Side-chain replacements in a minibinder against a Bartonella integrase DNA-binding domain-containing protein

The target is an integrase DNA-binding domain-containing protein from Bartonella, possibly a single domain of it.

Target sequence: MRAIHRLSAVFVKLYPQDKYCDGAGLWLNVRKDNTRSWFFRYTHHNKRREMGLGSVTRLSLKEARELARYYSDILKEVNDPIVFREQTFLKQ

Starting binder sequence: SRAELEDYAALFIIAVRRFLGEELGERVYRLVDRHFEAALEFARRYKEGIEELDEEKGEGVSEEDIREFIEKQLEEFLRRMREAEERRRRAQ

Predicted structure:
Amino acid sequence: MRAIHRLSAVFVKLYPQDKYCDGAGLWLNVRKDNTRSWFFRYTHHNKRREMGLGSVTRLSLKEARELARYYSDILKEVNDPIVFREQTFLKQ
Amino acid sequence: SRAELEDYAALFIIAVRRFLGEELGERVYRLVDRHFEAALEFARRYKEGIEELDEEKGEGVSEEDIREFIEKQLEEFLRRMREAEERRRRAQ
Repeated sequence: MRAIHRLSAVFVKLYPQDKYCDGAGLWLNVRKDNTRSWFFRYTHHNKRREMGLGSVTRLSLKEARELARYYSDILKEVNDPIVFREQTFLKQ
Repeated sequence: SRAELEDYAALFIIAVRRFLGEELGERVYRLVDRHFEAALEFARRYKEGIEELDEEKGEGVSEEDIREFIEKQLEEFLRRMREAEERRRRAQ
């Protein structure tokens, strides 16, 4: 057996490149290089929208679920979560 | 790290949905939510199990090998969840 493996063959077969639903709008994006990130998927003004939440190296499942719930609540108040987040950053 | 184990707990839910069906995946999802600390302890075993299977089979791993692996992991997961449920009842 070689001493170093950059990617696991088993892992790639388990989790091919795709987007996977956790529930309540939270999704996991698995890329070809096995990098993984969370995103929140929603509909606003009859358009499907996706909002990146961050890498799995920065956000745990628990934190990602909490963020998805937070933005879901903002969406219920007829606000676009993307616009809301951008406005928050612009205010400093 | 704890964050890494949380990632593997989510990945396990995804693998169960993918290979054993949505119903079992939802059951695992609910058990992870109910017994989060026990699920993190299991996630360590799951991560190690993936590494062990890769060392054994590598690129020779088949779809049947993967399904058998996930089935065995589910049996261990459910055993741990039953133990966690028993501990929860004793603590009330």

All structures and binding outcomes here are computational estimates, and none has been measured.

Q: Arg17, in the binder's first helix, hydrogen-bonds to the backbone of target Cys21 and Asp22. What does R17V do?

A: Predicted affinity falls sharply, and the starting design remains the running best. The candidate cannot be placed reliably on the target, probably because valine has neither arginine's reach nor its side-chain hydrogen-bond donors.

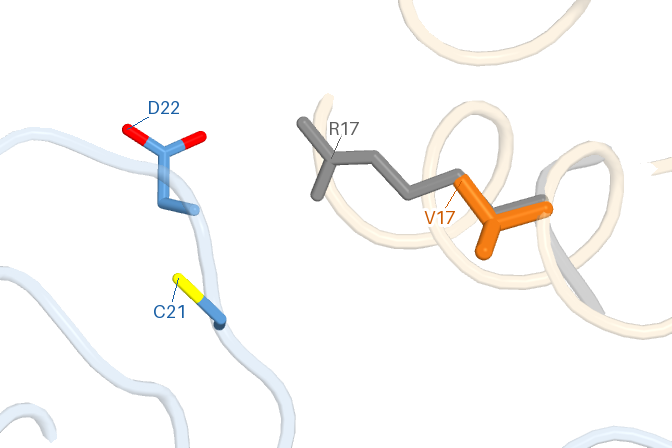
R17V is overlaid on the earlier pose, with the old side chain gray, the new one orange, and target Cys21 and Asp22 blue. Only one of the repeated predictions is pictured each time, with dashes for its possible hydrogen bonds; the text counts only contacts that most of the models share.

Q: Binder Phe19, also in helix 1, rests against target Leu14. How does F19M fare?

A: It ranks far lower, with no dependable binding arrangement. Methionine is hydrophobic too, so this spot may need the broad, rigid surface of the ring.

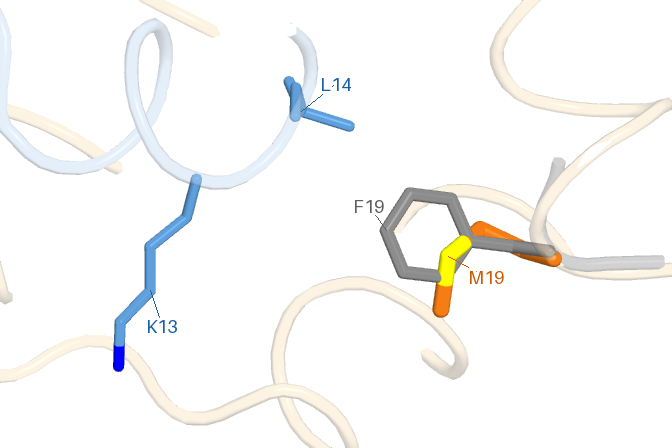
F19M is overlaid on the earlier pose beside target Lys13 and Leu14.

Q: Asp33, in binder helix 2, only grazes target Arg65. What follows from D33Q?

A: The replacement is expected to reduce affinity greatly, and the binder's placement becomes uncertain. So faint a contact hardly explains this, although aspartate's negative charge may attract the arginine from a distance.

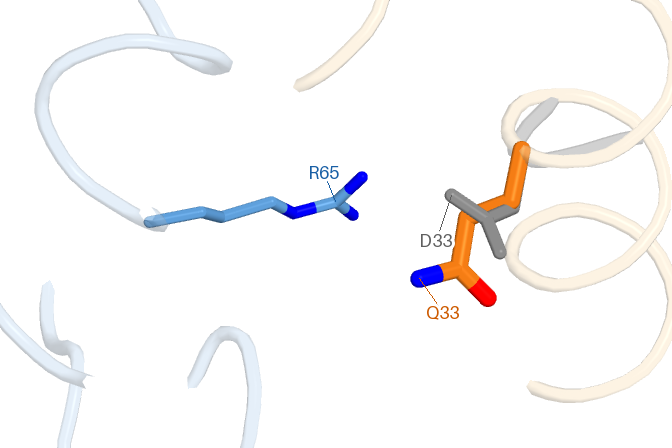
D33Q is overlaid on the earlier pose near target Arg65.

Q: Ile13, in binder helix 1, also makes marginal contact with target Arg65. How does I13T compare with the running best?

A: It comes out ahead in the prediction and is carried forward. Thr13 lightly brushes target Asp22 and Arg65. Elsewhere, binder Arg17 settles against target Cys21 and binder Tyr29 gains a backbone hydrogen bond with target Arg65, while binder Glu6 loses its packing against target Ser60. A smaller, polar side chain plausibly suits these charged neighbours.

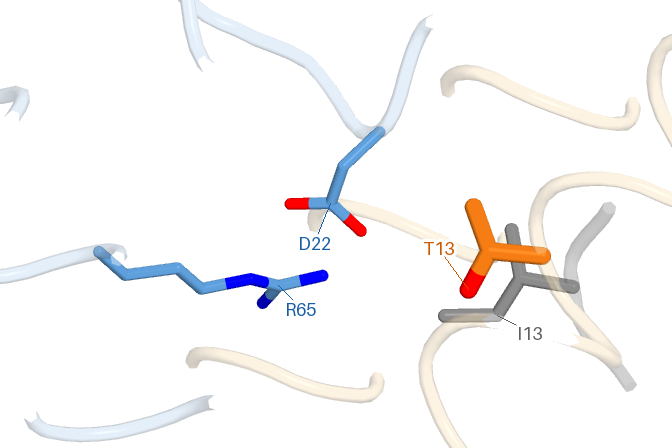
I13T is shown with target Asp22 and Arg65.

Q: Tyr8, in binder helix 1, lies against target Phe11. What is the effect of Y8Q?

A: It is predicted to be very harmful. Gln8 only skims target Tyr15, and the binder shifts. Its Ile14 gains contact with target Pro16, but its Arg18 approaches the similarly charged target Arg36, and its Glu6 loses the hydrogen bonds to target Ser60, Leu61 and Lys62. The contact between aromatic rings seems to keep the helix aligned.

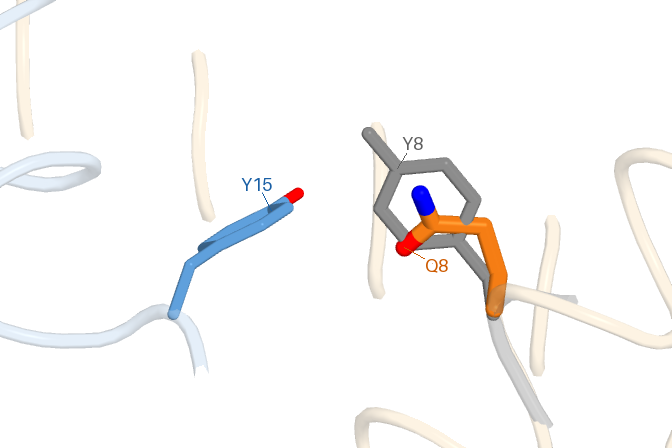
Y8Q is shown with target Tyr15, the old binder overlaid on the new pose.

Q: Arg18, in binder helix 1, hydrogen-bonds to the backbone of target Leu14 and leans on target Pro16 and Tyr20. Where does R18F rank?

A: It ranks far below the running best, and no trustworthy complex emerges. Arginine offers both a chain for packing and a tip for hydrogen bonding, and phenylalanine presumably cannot fill both roles.

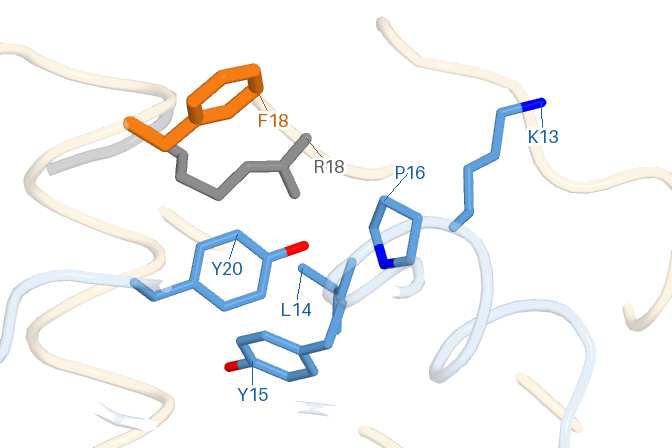
R18F is overlaid on the earlier pose among target Lys13, Leu14, Tyr15, Pro16 and Tyr20.

Q: Leu11, in binder helix 1, nestles against target Phe11 and Tyr15, and its backbone hydrogen-bonds to that tyrosine. What happens with L11F?

A: Predicted affinity drops steeply, leaving the binding geometry unresolved. The space beside the target's rings may fit leucine but be too tight for another ring.

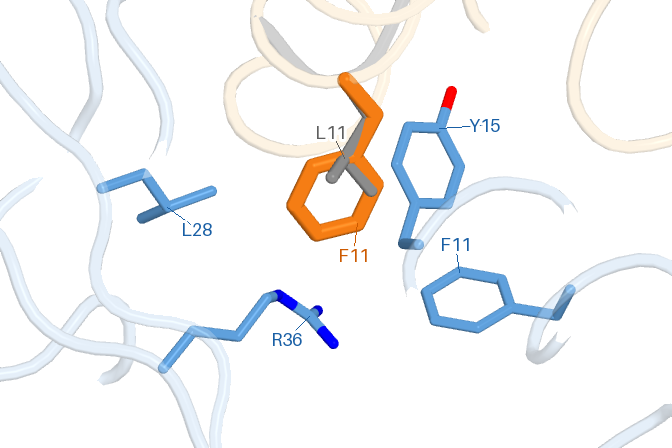
L11F is overlaid on the earlier pose among target Phe11, Tyr15, Leu28 and Arg36.

Q: Glu6, early in binder helix 1, hydrogen-bonds to target Ser60 and to the backbone of target Leu61 and Lys62. How does E6V do?

A: The candidate comes out far behind in the prediction and has no reliable placement. Valine's side chain cannot accept hydrogen bonds, so this end of the helix probably loses its anchor.

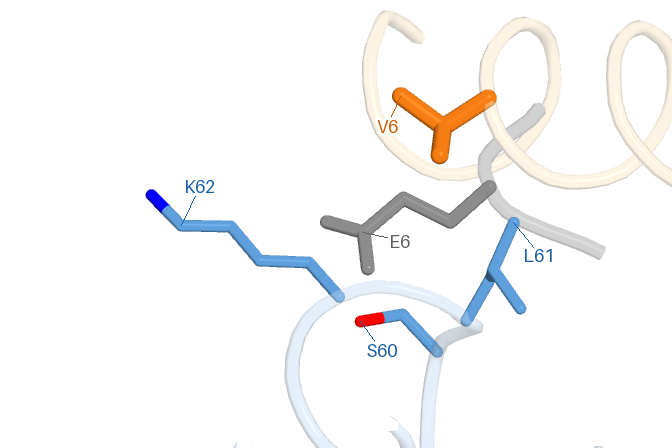
E6V is shown with target Ser60, Leu61 and Lys62.

Q: Y8E puts an acid in place of binder Tyr8, whose ring meets target Phe11. What is the predicted result?

A: Affinity is expected to fall a long way. Glu8 hydrogen-bonds to target Tyr15, and the binder moves so that its Leu11 and Ile14 meet target Pro16. As with glutamine, binder Arg18 nears target Arg36 and binder Glu6 loses its hydrogen bonds. A new polar contact apparently cannot make up for the ring.

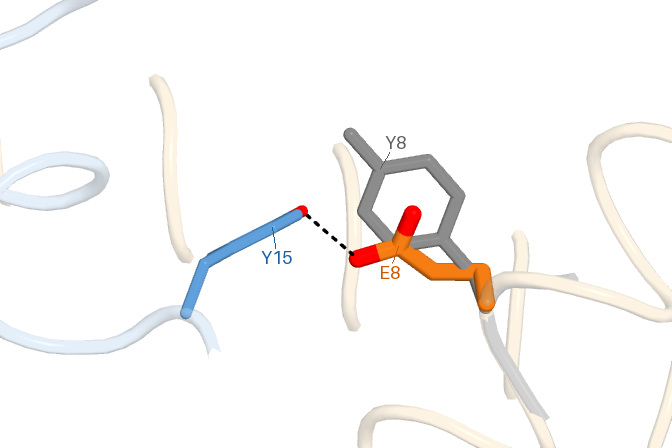
Y8E is shown with target Tyr15, the old binder overlaid on the new pose.

Q: D33K reverses the charge of binder Asp33, which sits just within reach of target Arg65. How does it fare?

A: It ranks much lower, and its position on the target is unclear. Lysine may turn a weak attraction to the arginine into repulsion, though no modelled contact confirms this.

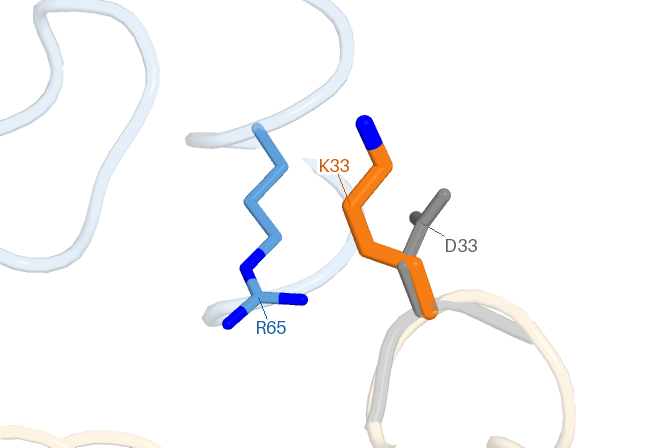
D33K is overlaid on the earlier pose near target Arg65.

Q: Asp7, in binder helix 1, forms a salt bridge with target Arg36. What does D7R do?

A: It is predicted to be strongly harmful and yields no credible bound arrangement. The likely cause is a long, positive side chain facing the target's arginine, with nothing to compensate for the salt bridge.

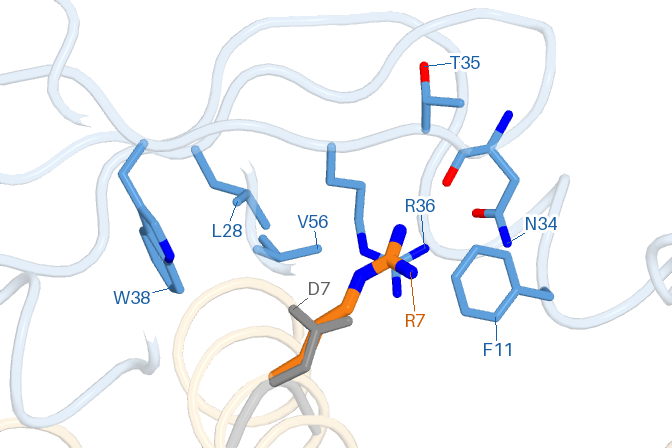
D7R is overlaid on the earlier pose among target Phe11, Leu28, Asn34, Thr35, Arg36, Trp38 and Val56.

Q: Glu59, in the binder loop between helices 3 and 4, touches target Ala9. What comes of E59W?

A: Predicted affinity rises, and E59W joins I13T in the running best. Trp59 keeps the contact with target Ala9 and also reaches target Val12. Its large ring probably covers this nonpolar patch better than a charged glutamate does.

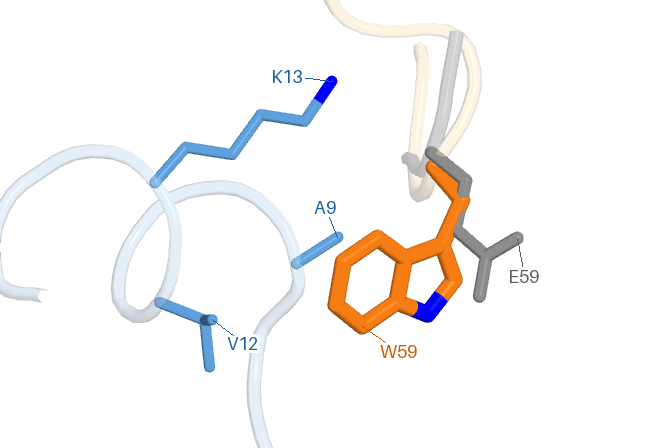
E59W is shown with target Ala9, Val12 and Lys13.

Q: Binder Thr13 is in light contact with target Asp22 and Arg65. How does T13V, which swaps its hydroxyl for a methyl group, compare?

A: It falls far behind in the prediction. Val13 brushes the same residues, while binder Tyr29 loses contact with target Ala24, a small change for so large an effect. Since threonine outranks both valine and isoleucine, polarity seems to matter here more than size alone.

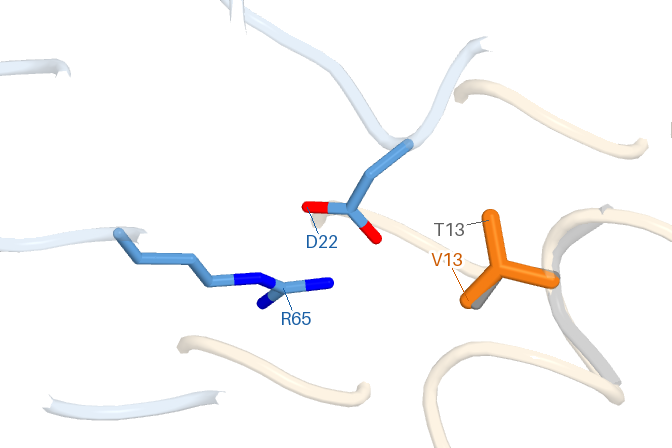
T13V is shown with target Asp22 and Arg65.

Q: F19I puts a branched aliphatic side chain where binder Phe19 meets target Leu14. Where does this candidate rank?

A: It ranks far lower, without a well-defined complex. Together with the methionine result, this suggests that hydrophobicity alone is insufficient, and that the ring's shape matters for the contact or for the binder's own fold.

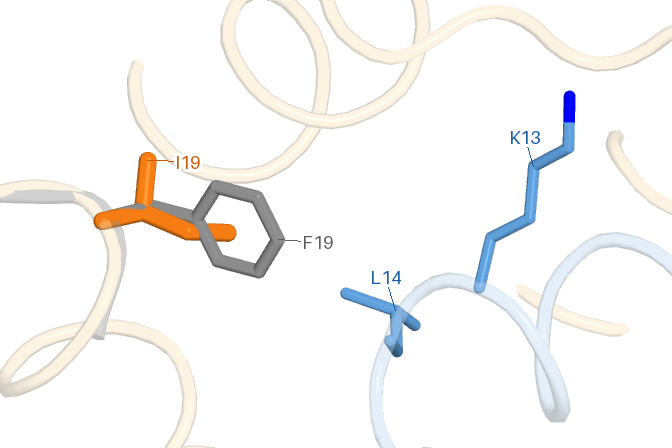
F19I is overlaid on the earlier pose beside target Lys13 and Leu14.

Q: Asp54, in binder helix 3, sits against target Ser8 and Val10 and hydrogen-bonds to the backbone of target Ala9 and Val10. What is the effect of D54W?

A: It is expected to reduce affinity severely, and the binder finds no convincing placement. Aspartate probably caps the exposed backbone amides at the start of this target helix, which bulky tryptophan cannot do.

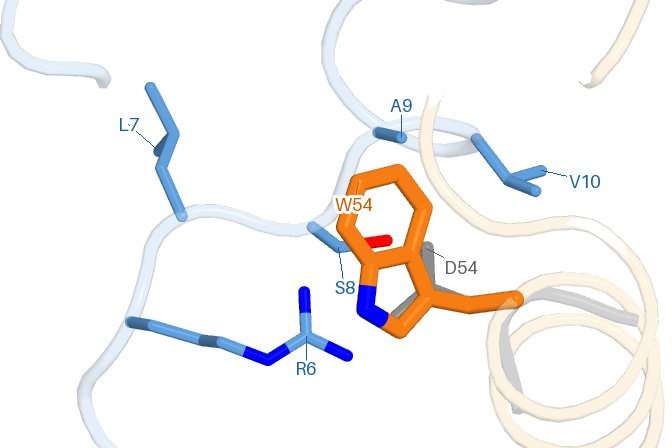
D54W is overlaid on the earlier pose among target Arg6, Leu7, Ser8, Ala9 and Val10.

Q: D7L puts a nonpolar side chain in place of binder Asp7, the salt-bridge partner of target Arg36. What happens?

A: The replacement is predicted to be helpful and enters the running best alongside I13T and E59W. Leu7 gives up the salt bridge and fits against target Leu28 and Trp38. The backbone hydrogen bonds linking binder Tyr29 to target Arg65 and binder Asp54 to target Val10 also disappear. Covering the hydrophobic surface apparently outweighs these losses, and leucine does so without the positive charge that arginine brings.

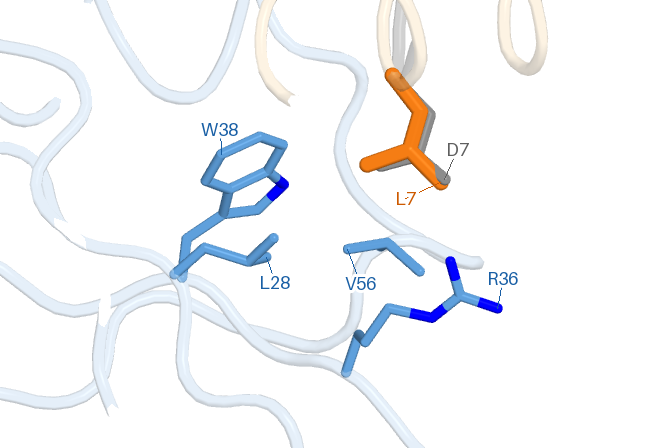
D7L is shown with target Leu28, Arg36, Trp38 and Val56.

Q: In the running best, binder Asp33 grazes both Arg65 and Arg69 of the target. How does D33Y do?

A: Predicted affinity falls heavily, and the bound geometry is uncertain. Tyrosine can stack against arginine in principle, but here that seems a poor substitute for a negative charge.

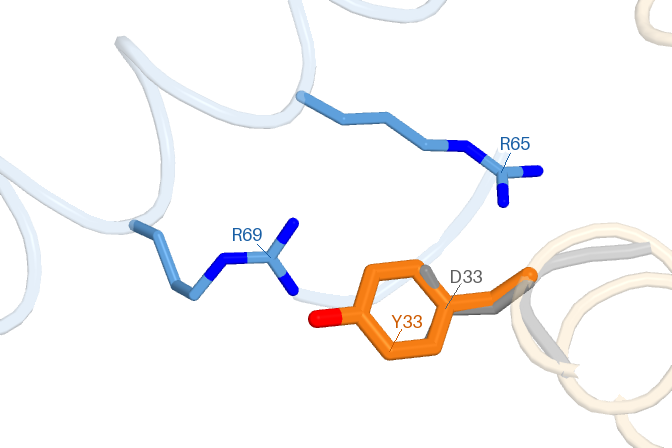
D33Y is overlaid on the earlier pose near target Arg65 and Arg69.

Q: D33L places leucine where binder Asp33 skims target Arg65 and Arg69. What does the prediction say?

A: The candidate comes out far behind and cannot be positioned with confidence. Glutamine, lysine, tyrosine and leucine all remove the negative charge, which points to an electrostatic role for aspartate, although its sparse contacts leave the cause unsettled.

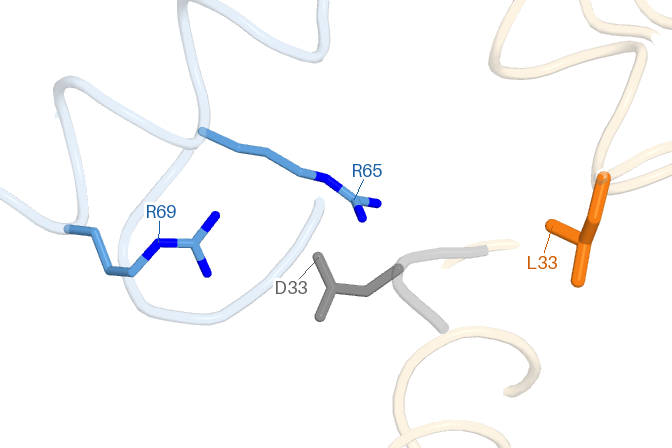
D33L is overlaid on the earlier pose near target Arg65 and Arg69.

The best design overall is D7L/I13T/E59W. It ranks far higher than the start, and its interface is predicted with confidence.

Final binder sequence: SRAELELYAALFTIAVRRFLGEELGERVYRLVDRHFEAALEFARRYKEGIEELDEEKGWGVSEEDIREFIEKQLEEFLRRMREAEERRRRAQ

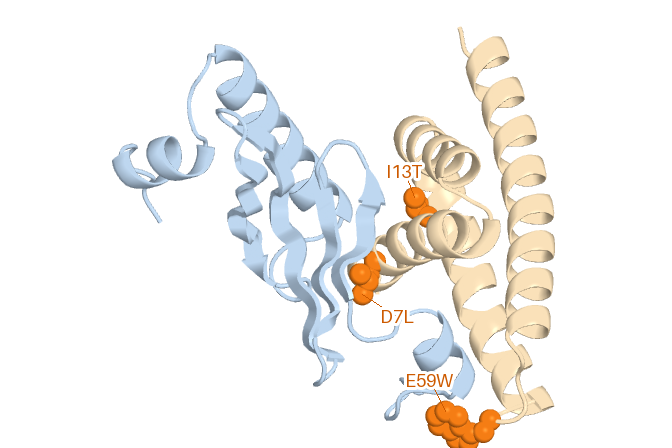
The whole final complex is shown with the target pale blue, the binder pale orange, and the side chains that differ from the start as orange spheres.

The predictions favor a binder whose first helix presents a well-fitted hydrophobic face. Binder Leu7, Ala10, Leu11, Ile14 and Ala15 together cover target Phe11, Tyr15, Tyr20, Leu28, Trp38 and Leu61, and at binder position 7 leucine is preferred even to a salt-bridging aspartate. Aromatic rings are favored at binder positions 8 and 19, against target Phe11 and Leu14 respectively, as is tryptophan at 59, which in the final model rests on target Ala9. Binder Ile50, Leu53, Val61, Ile66 and Ile70 extend the nonpolar contact over target Val10, Lys13 and Leu14, though no candidate tests them.

Around that face, the predictions favor polar side chains that hydrogen-bond to the target's backbone: binder Glu6 to target Leu61 and Lys62, binder Arg17 to target Cys21 and Asp22, binder Arg18 to target Lys13 and Leu14, and binder Asp54 to target Ala9. Near target Arg65, they prefer a small polar threonine at binder position 13 and an acidic aspartate at 33, light as those contacts are.

The changes they disfavor in the binder are hydrophobic replacements for those polar residues, loss of the rings at 8 or 19, a bulkier ring at 11, a positive charge at 7, and loss of the negative charge at 33.